Interviewer: The target is UPF0237 protein lin0537: MRAVLTVIGKDNVGIVAGVSNKLAELNINIVDVSQTIMDGYFTMMMMCDISQITKEFDEVKTELTGKGEELQVKIHIQREEIFNAMHKL

The starting minibinder is: SGEEHWFRFLVFVALEELEEFADELSPEALRKIQEIKEAAMDPGVSPEEIIEMYDELMEAMRGASKMVRNGAQFLRQQLIKALRRVQRERAQ

Co-folded model of the target and the binder:
Amino acid sequence: MRAVLTVIGKDNVGIVAGVSNKLAELNINIVDVSQTIMDGYFTMMMMCDISQITKEFDEVKTELTGKGEELQVKIHIQREEIFNAMHKL
Amino acid sequence: SGEEHWFRFLVFVALEELEEFADELSPEALRKIQEIKEAAMDPGVSPEEIIEMYDELMEAMRGASKMVRNGAQFLRQQLIKALRRVQRERAQ
Repeated sequence: MRAVLTVIGKDNVGIVAGVSNKLAELNINIVDVSQTIMDGYFTMMMMCDISQITKEFDEVKTELTGKGEELQVKIHIQREEIFNAMHKL
Repeated sequence: SGEEHWFRFLVFVALEELEEFADELSPEALRKIQEIKEAAMDPGVSPEEIIEMYDELMEAMRGASKMVRNGAQFLRQQLIKALRRVQRERAQ
């Protein structure tokens, strides 16, 4: 099961490390990473495998949002499965 | 196609992310975000048309902060990479 995580915010020390550690705690594997820093602003997109999560996805979203607040960036994660359901009909 | 489906999912993800900065966005930009999200789910709108709509959104976002505009540009780069995969798949 695939998901995409996005990060946008002011660049600061430890964003990638903090996000990666939280994902590991949640049993989320990082499959691909793209990121850039432009004019002091950090933007990242990660393709994630969430097949091994042990918490409900809403709890995963809450923990990632909380980590984003700690790192002073906005983190969001979207499941491919939910998107698939939205346009089958 | 699998690549076109992935492209459309990435479009949806990008627009959801930009919508989180709604406080910086004009009513026009917010309206365009919704139009593009609908287009992503409509097979009658091509991936190339969706990128054109995205570029119109970026023009509508000229008043947003540099952070948001840079984020939109980075997201565009990811969409273009996915579009190239759609185009290669079609050529097979």

Designer: All structures and binding outcomes here are computed, and would need experiments to confirm them.

Interviewer: Would F74A make the binder better?

Designer: Probably not; it looks worse. F74, in binder helix 4, lies against target strand residues S34, Q35, T36, T43, M44 and M45. Alanine reaches only T36 and T43, which suggests it is too small to cover this patch.

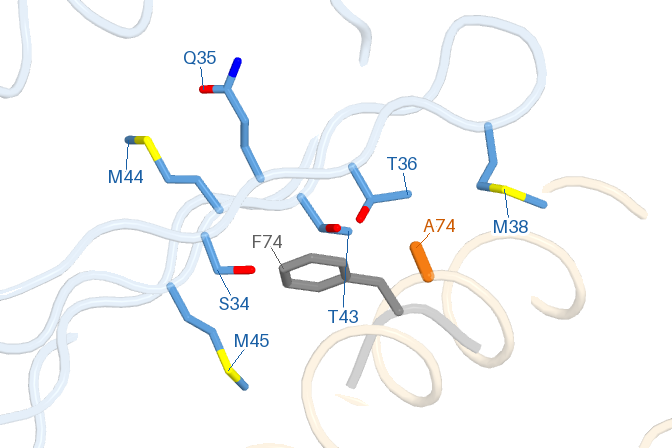
Binder mutation F74A, with the old side chain gray, the new one orange, and target residues including T36, T43 and M45 blue. Throughout, dashed lines are the polar contacts of just the one model drawn; some don't hold up in repeat predictions, and the text doesn't count them.

Interviewer: Does the binder bind the target better with F74S?

Designer: No, it is predicted to bind worse. Serine touches target T36 and T43 and hydrogen-bonds to T43, but that apparently cannot replace the ring's broad contact.

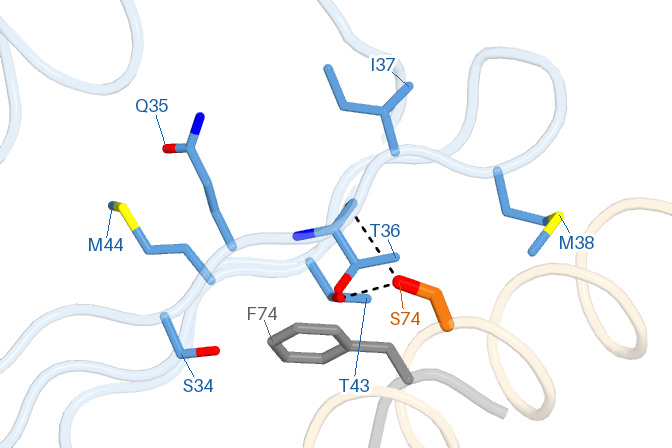
F74S beside target S34, T36 and T43.

Interviewer: Claim: the variant with R8L, F9D and F74D binds better than the incumbent, still the starting design. Agree or disagree?

Designer: Disagree; predicted binding is far worse. In helix 1, binder R8 originally touches target F83, and binder F9 meets target V4, Q78, R79, E80 and F83. The variant cannot be placed reliably, so its contacts are unknown. Trading both rings for charges is plausibly costly, but no mutation can be blamed alone.

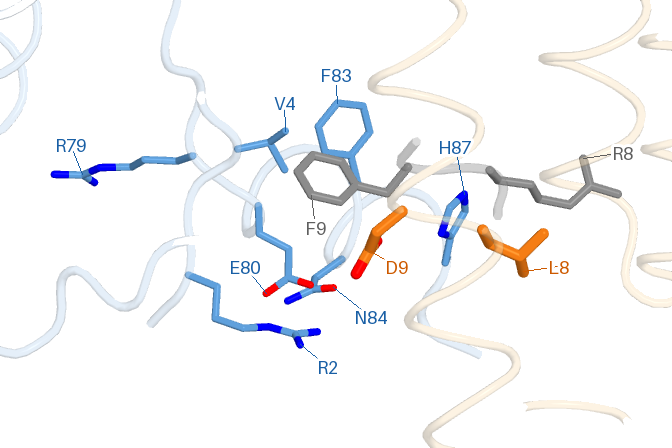
F9D and R8L with target V4, E80 and F83.

Interviewer: Would F74Y improve the binder?

Designer: Probably not; it looks worse. Tyrosine keeps most of the packing and hydrogen-bonds to target S34 and the backbone of S34 and Q35, but loses target M45. The new bonds may not repay the cost of stripping water from the hydroxyl.

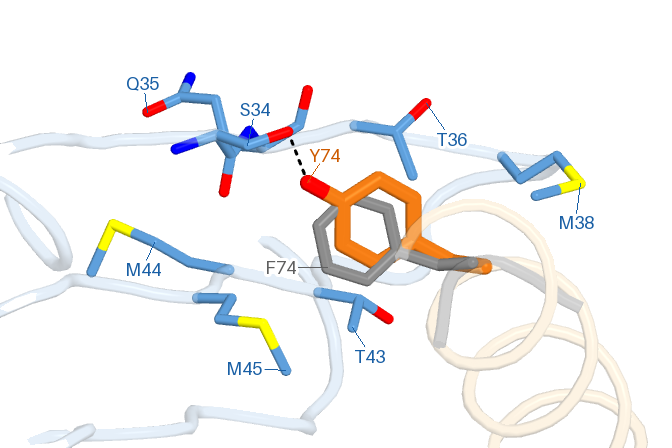
F74Y beside target S34, Q35 and M45.

Interviewer: Is binding better with F9Y?

Designer: Yes, it is predicted to be better, and this variant becomes the incumbent. The ring still rests on target V4, R79, E80 and F83, and tyrosine adds hydrogen bonds to the backbone of target V4, Q78 and E80. Here a hydroxyl seems to find partners with little disturbance to packing.

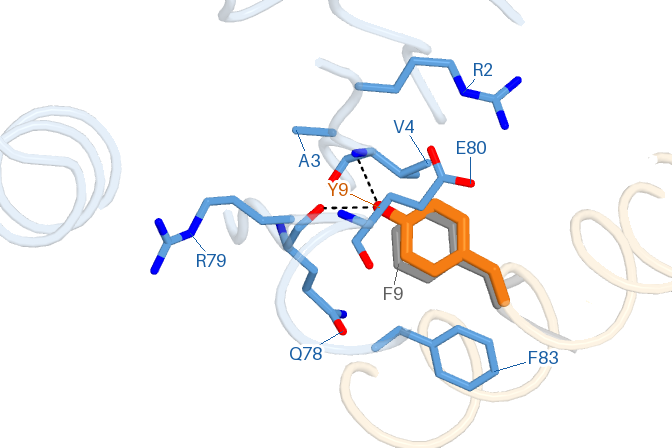
F9Y with target V4, Q78, E80 and F83.

Interviewer: Claim: adding F74S to that incumbent gives a better binder. Agree or disagree?

Designer: Disagree; modelled binding is far worse. The ring's packing gives way to just a hydrogen bond with target T43, and binder V13 and E16 lose contact with target Q78. Tyrosine at binder position 9 evidently cannot compensate.

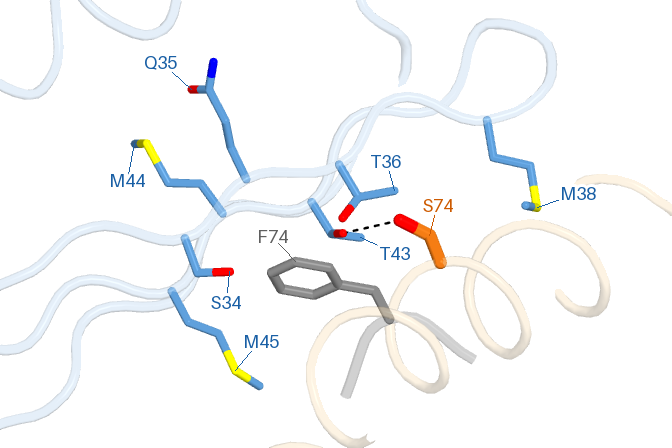
F74S near target T36, T43 and M45.

Interviewer: Would Y9F, R31Q and N70Y together make the binder better?

Designer: Probably, yes, and all are carried forward. Position 9 reverts to phenylalanine and gives up its backbone hydrogen bonds. Position 31, in helix 2, has no lasting target contact either way. In helix 4, N70 touches target M38 and bonds to its backbone, whereas Y70 spreads over target M38, D39 and Y41 and hydrogen-bonds to D39. Binder K66 also gains a salt bridge with D39. That region may explain the gain, but no variant isolates N70Y.

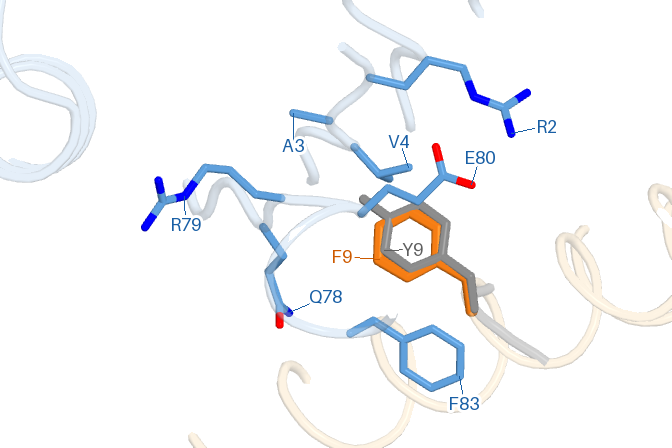
Y9F with target V4, R79, E80 and F83.

Interviewer: Does this new incumbent bind better with F74M?

Designer: No, the prediction is far worse. Methionine keeps target T36, M38 and T43 but exchanges S34, M44 and M45 for I37, Y41 and F42. A flexible hydrophobic chain seems a poor substitute for the flat ring.

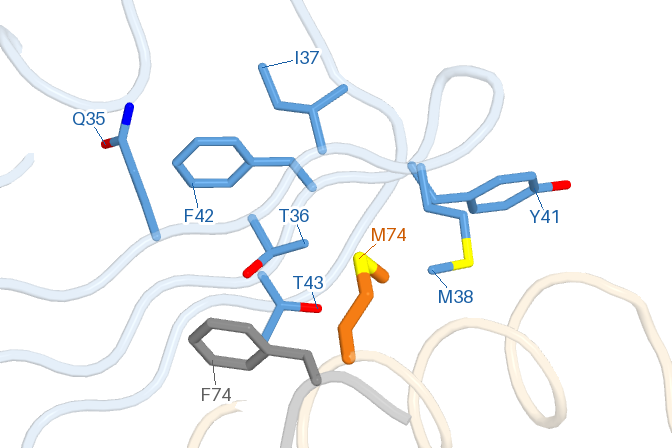
F74M beside target I37, Y41 and F42.

Interviewer: Claim: the F74L variant beats the incumbent. Agree or disagree?

Designer: Disagree; it is expected to bind far worse. Leucine likewise leaves target S34, M44 and M45 for I37, Y41 and F42, while its backbone hydrogen-bonds to target T36. Shape appears to matter beyond hydrophobicity.

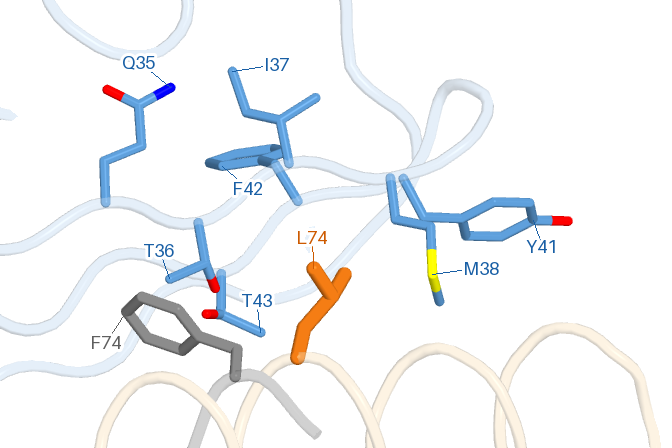
F74L beside target T36, I37 and Y41.

Interviewer: Would F9V make a better binder?

Designer: Probably not; it looks worse. Valine retains target E80 and F83 but loses V4 and R79. Its short, branched side chain presumably cannot span the target's strands and helix as phenylalanine does.

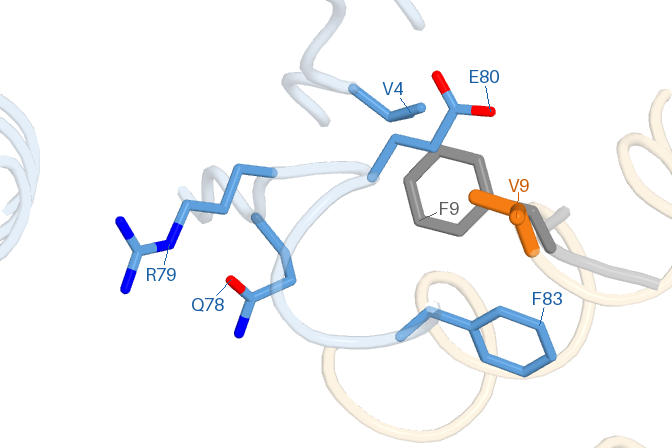
F9V with target V4, E80 and F83.

Interviewer: Does M41L strengthen binding?

Designer: No, predicted binding is about the same, so M41 stays. This helix 2 methionine touches target M86 and H87. Leucine keeps both and adds target F83 without evident benefit, suggesting either hydrophobic side chain serves.

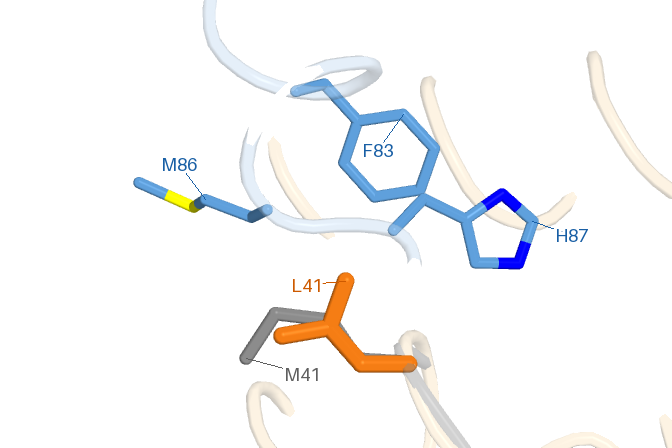
M41L beside target F83, M86 and H87.

Interviewer: Claim: combining H5N, F74S and L75M improves on the incumbent. Agree or disagree?

Designer: Disagree; computed binding is worse. In helix 1, N5 keeps histidine's hydrogen bond to target N84 but loses target E80 and F83. Binder S74 only touches target T43 and bonds to T36, while neighbouring M75 settles against target M45, which leucine merely grazes. The loss fits the earlier F74S results, though these mutations' shares cannot be separated.

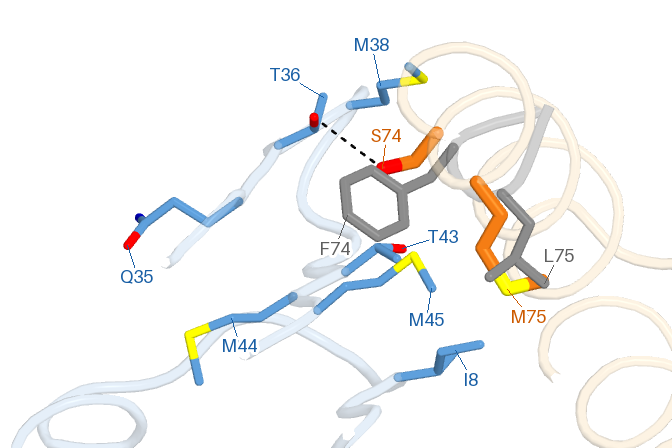
F74S and L75M with target T36, T43 and M45.

Interviewer: Would the binder be better with F9N?

Designer: Probably not; it looks worse. Asparagine loses target V4 and R79 and only brushes E80 and F83. Binder H5 and W6 also lose contacts, so the ring may help seat this end of helix 1.

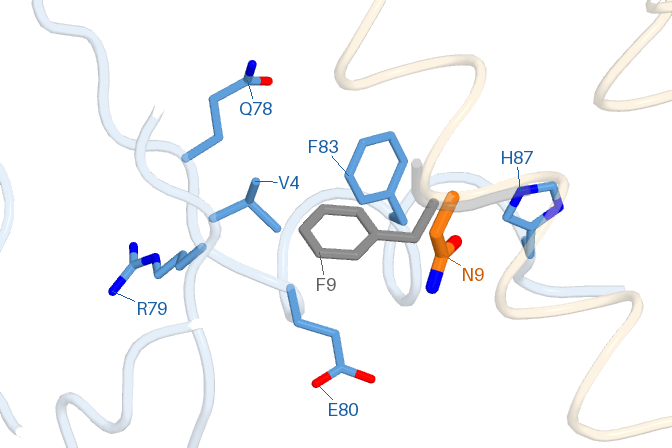
F9N near target V4, E80 and F83.

Interviewer: Does the present incumbent bind better with F74Y?

Designer: No, it is modelled as far worse. Tyrosine hydrogen-bonds to target S34 and the backbone of S34 and M45, but stops packing against S34 and M38. Binder Y70 also loses its bond to target D39. M45 contact survives this time, so its loss cannot explain both tyrosine results; the hydroxyl itself may fit poorly.

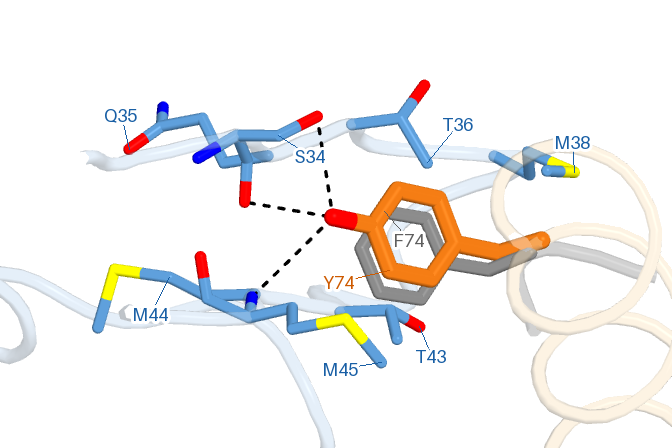
F74Y with target S34, M38 and M45.

Interviewer: Claim: the E17M variant is a better binder than the incumbent. Agree or disagree?

Designer: Agree, it is predicted to bind better and becomes the incumbent. In helix 1, glutamate hydrogen-bonds to target T6 and H76 and touches I8. Methionine forgoes those bonds and lies across target T6, V7, I8, K74 and H76, while binder E16 gains a hydrogen bond to H76. This strand surface probably prefers nonpolar coverage to a partly buried charge.

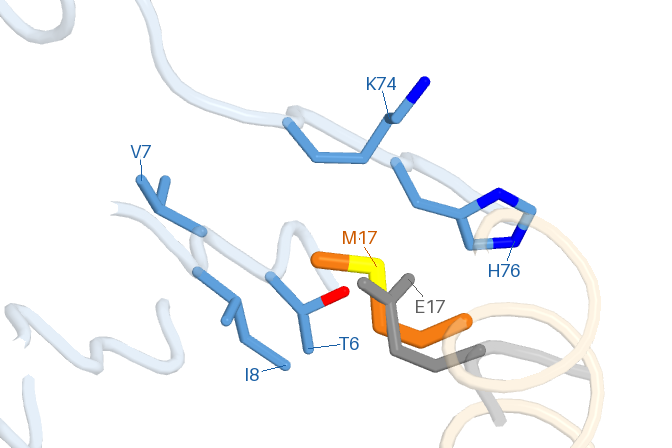
E17M beside target T6, V7, I8, K74 and H76.

Interviewer: Would E20N make the binder better?

Designer: Probably not; it looks unchanged, and E20 stays. This helix 1 glutamate rests against target K74, while asparagine only skims target K74 and H76. That contact seems to contribute little.

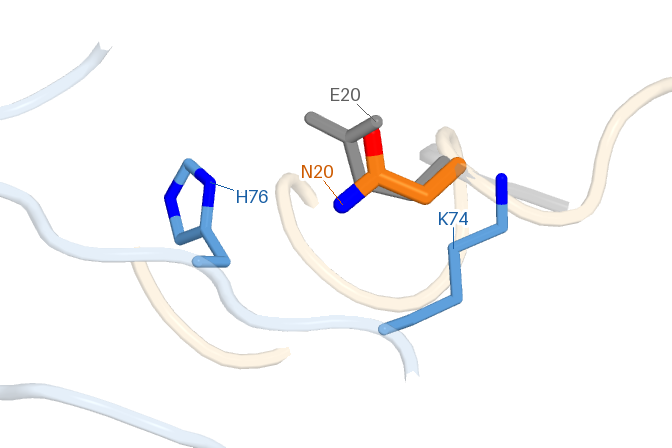
E20N near target K74 and H76.

Interviewer: Is binding better with F9M, L10F and E20F?

Designer: No, it is predicted to be worse. Binder M9 keeps the ring's partners, F10 adds target M47 to leucine's contact with V4, and position 20 moves from target K74 to H76. Elsewhere, binder W6, M41 and F74 lose target V4, F83 and M45, respectively. The mutations may jointly shift the fit, but the contacts identify no single cause.

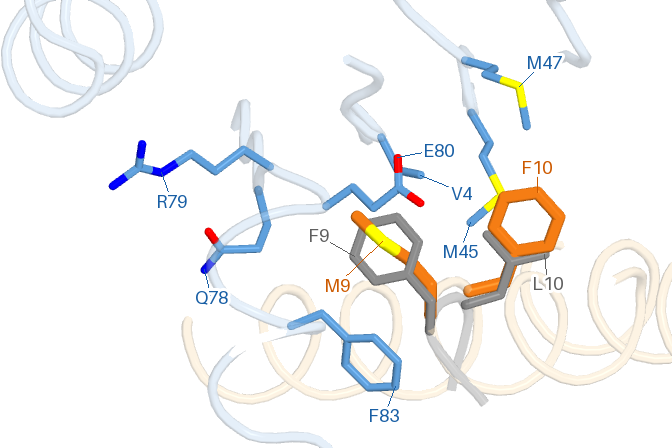
F9M and L10F with target V4, M47 and F83.

Interviewer: Claim: the variant with W6Y, L10S and E20W beats the incumbent. Agree or disagree?

Designer: Disagree; expected binding is far worse. In helix 1, W6 covers target R2, V4, M47 and E80, whereas tyrosine keeps only M47. Binder S10 loses leucine's hold on target V4, although W20 reaches target H76 as well as K74. Uncovering V4 is a plausible cause, but none of these mutations is tried alone.

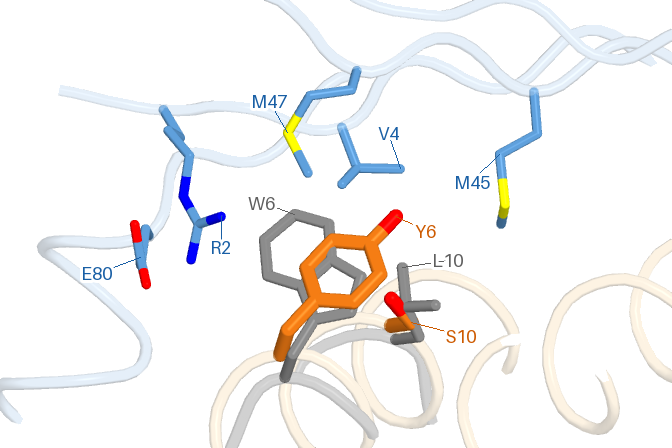
W6Y and L10S with target R2, V4, M47 and E80.

Interviewer: Which design is best overall?

Designer: The one carrying E17M, R31Q and N70Y, predicted to bind far better than the start, with a confidently modelled interface: SGEEHWFRFLVFVALEMLEEFADELSPEALQKIQEIKEAAMDPGVSPEEIIEMYDELMEAMRGASKMVRYGAQFLRQQLIKALRRVQRERAQ

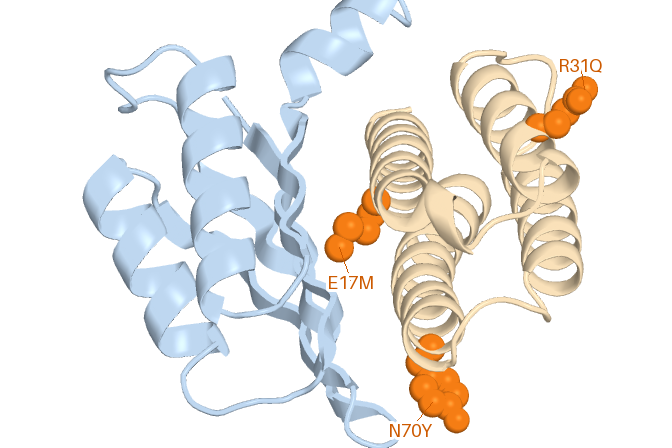
The final complex, with the target pale blue, the binder pale orange, and the side chains changed by E17M, R31Q and N70Y as orange spheres.

Interviewer: What does this target want from a binder?

Designer: The predictions favor broad packing from binder helices 1 and 4. Position 74 wants phenylalanine against the target strands around T36 and T43; small, aliphatic and tyrosine replacements all fare worse. Position 9 wants an aromatic ring between target V4 and F83, with tyrosine ahead in the only direct comparison, although the best design has phenylalanine. Position 17 favors methionine over glutamate.

With less certainty, because the evidence comes from combined mutations, the predictions favor binder Y70 beside target D39 and Y41, and keeping binder W6 and L10 over target V4. Binder positions 20 and 41 tolerate the single mutations tried. Avoid shrinking the rings at 9 and 74, and avoid trading their packing for hydrogen bonds.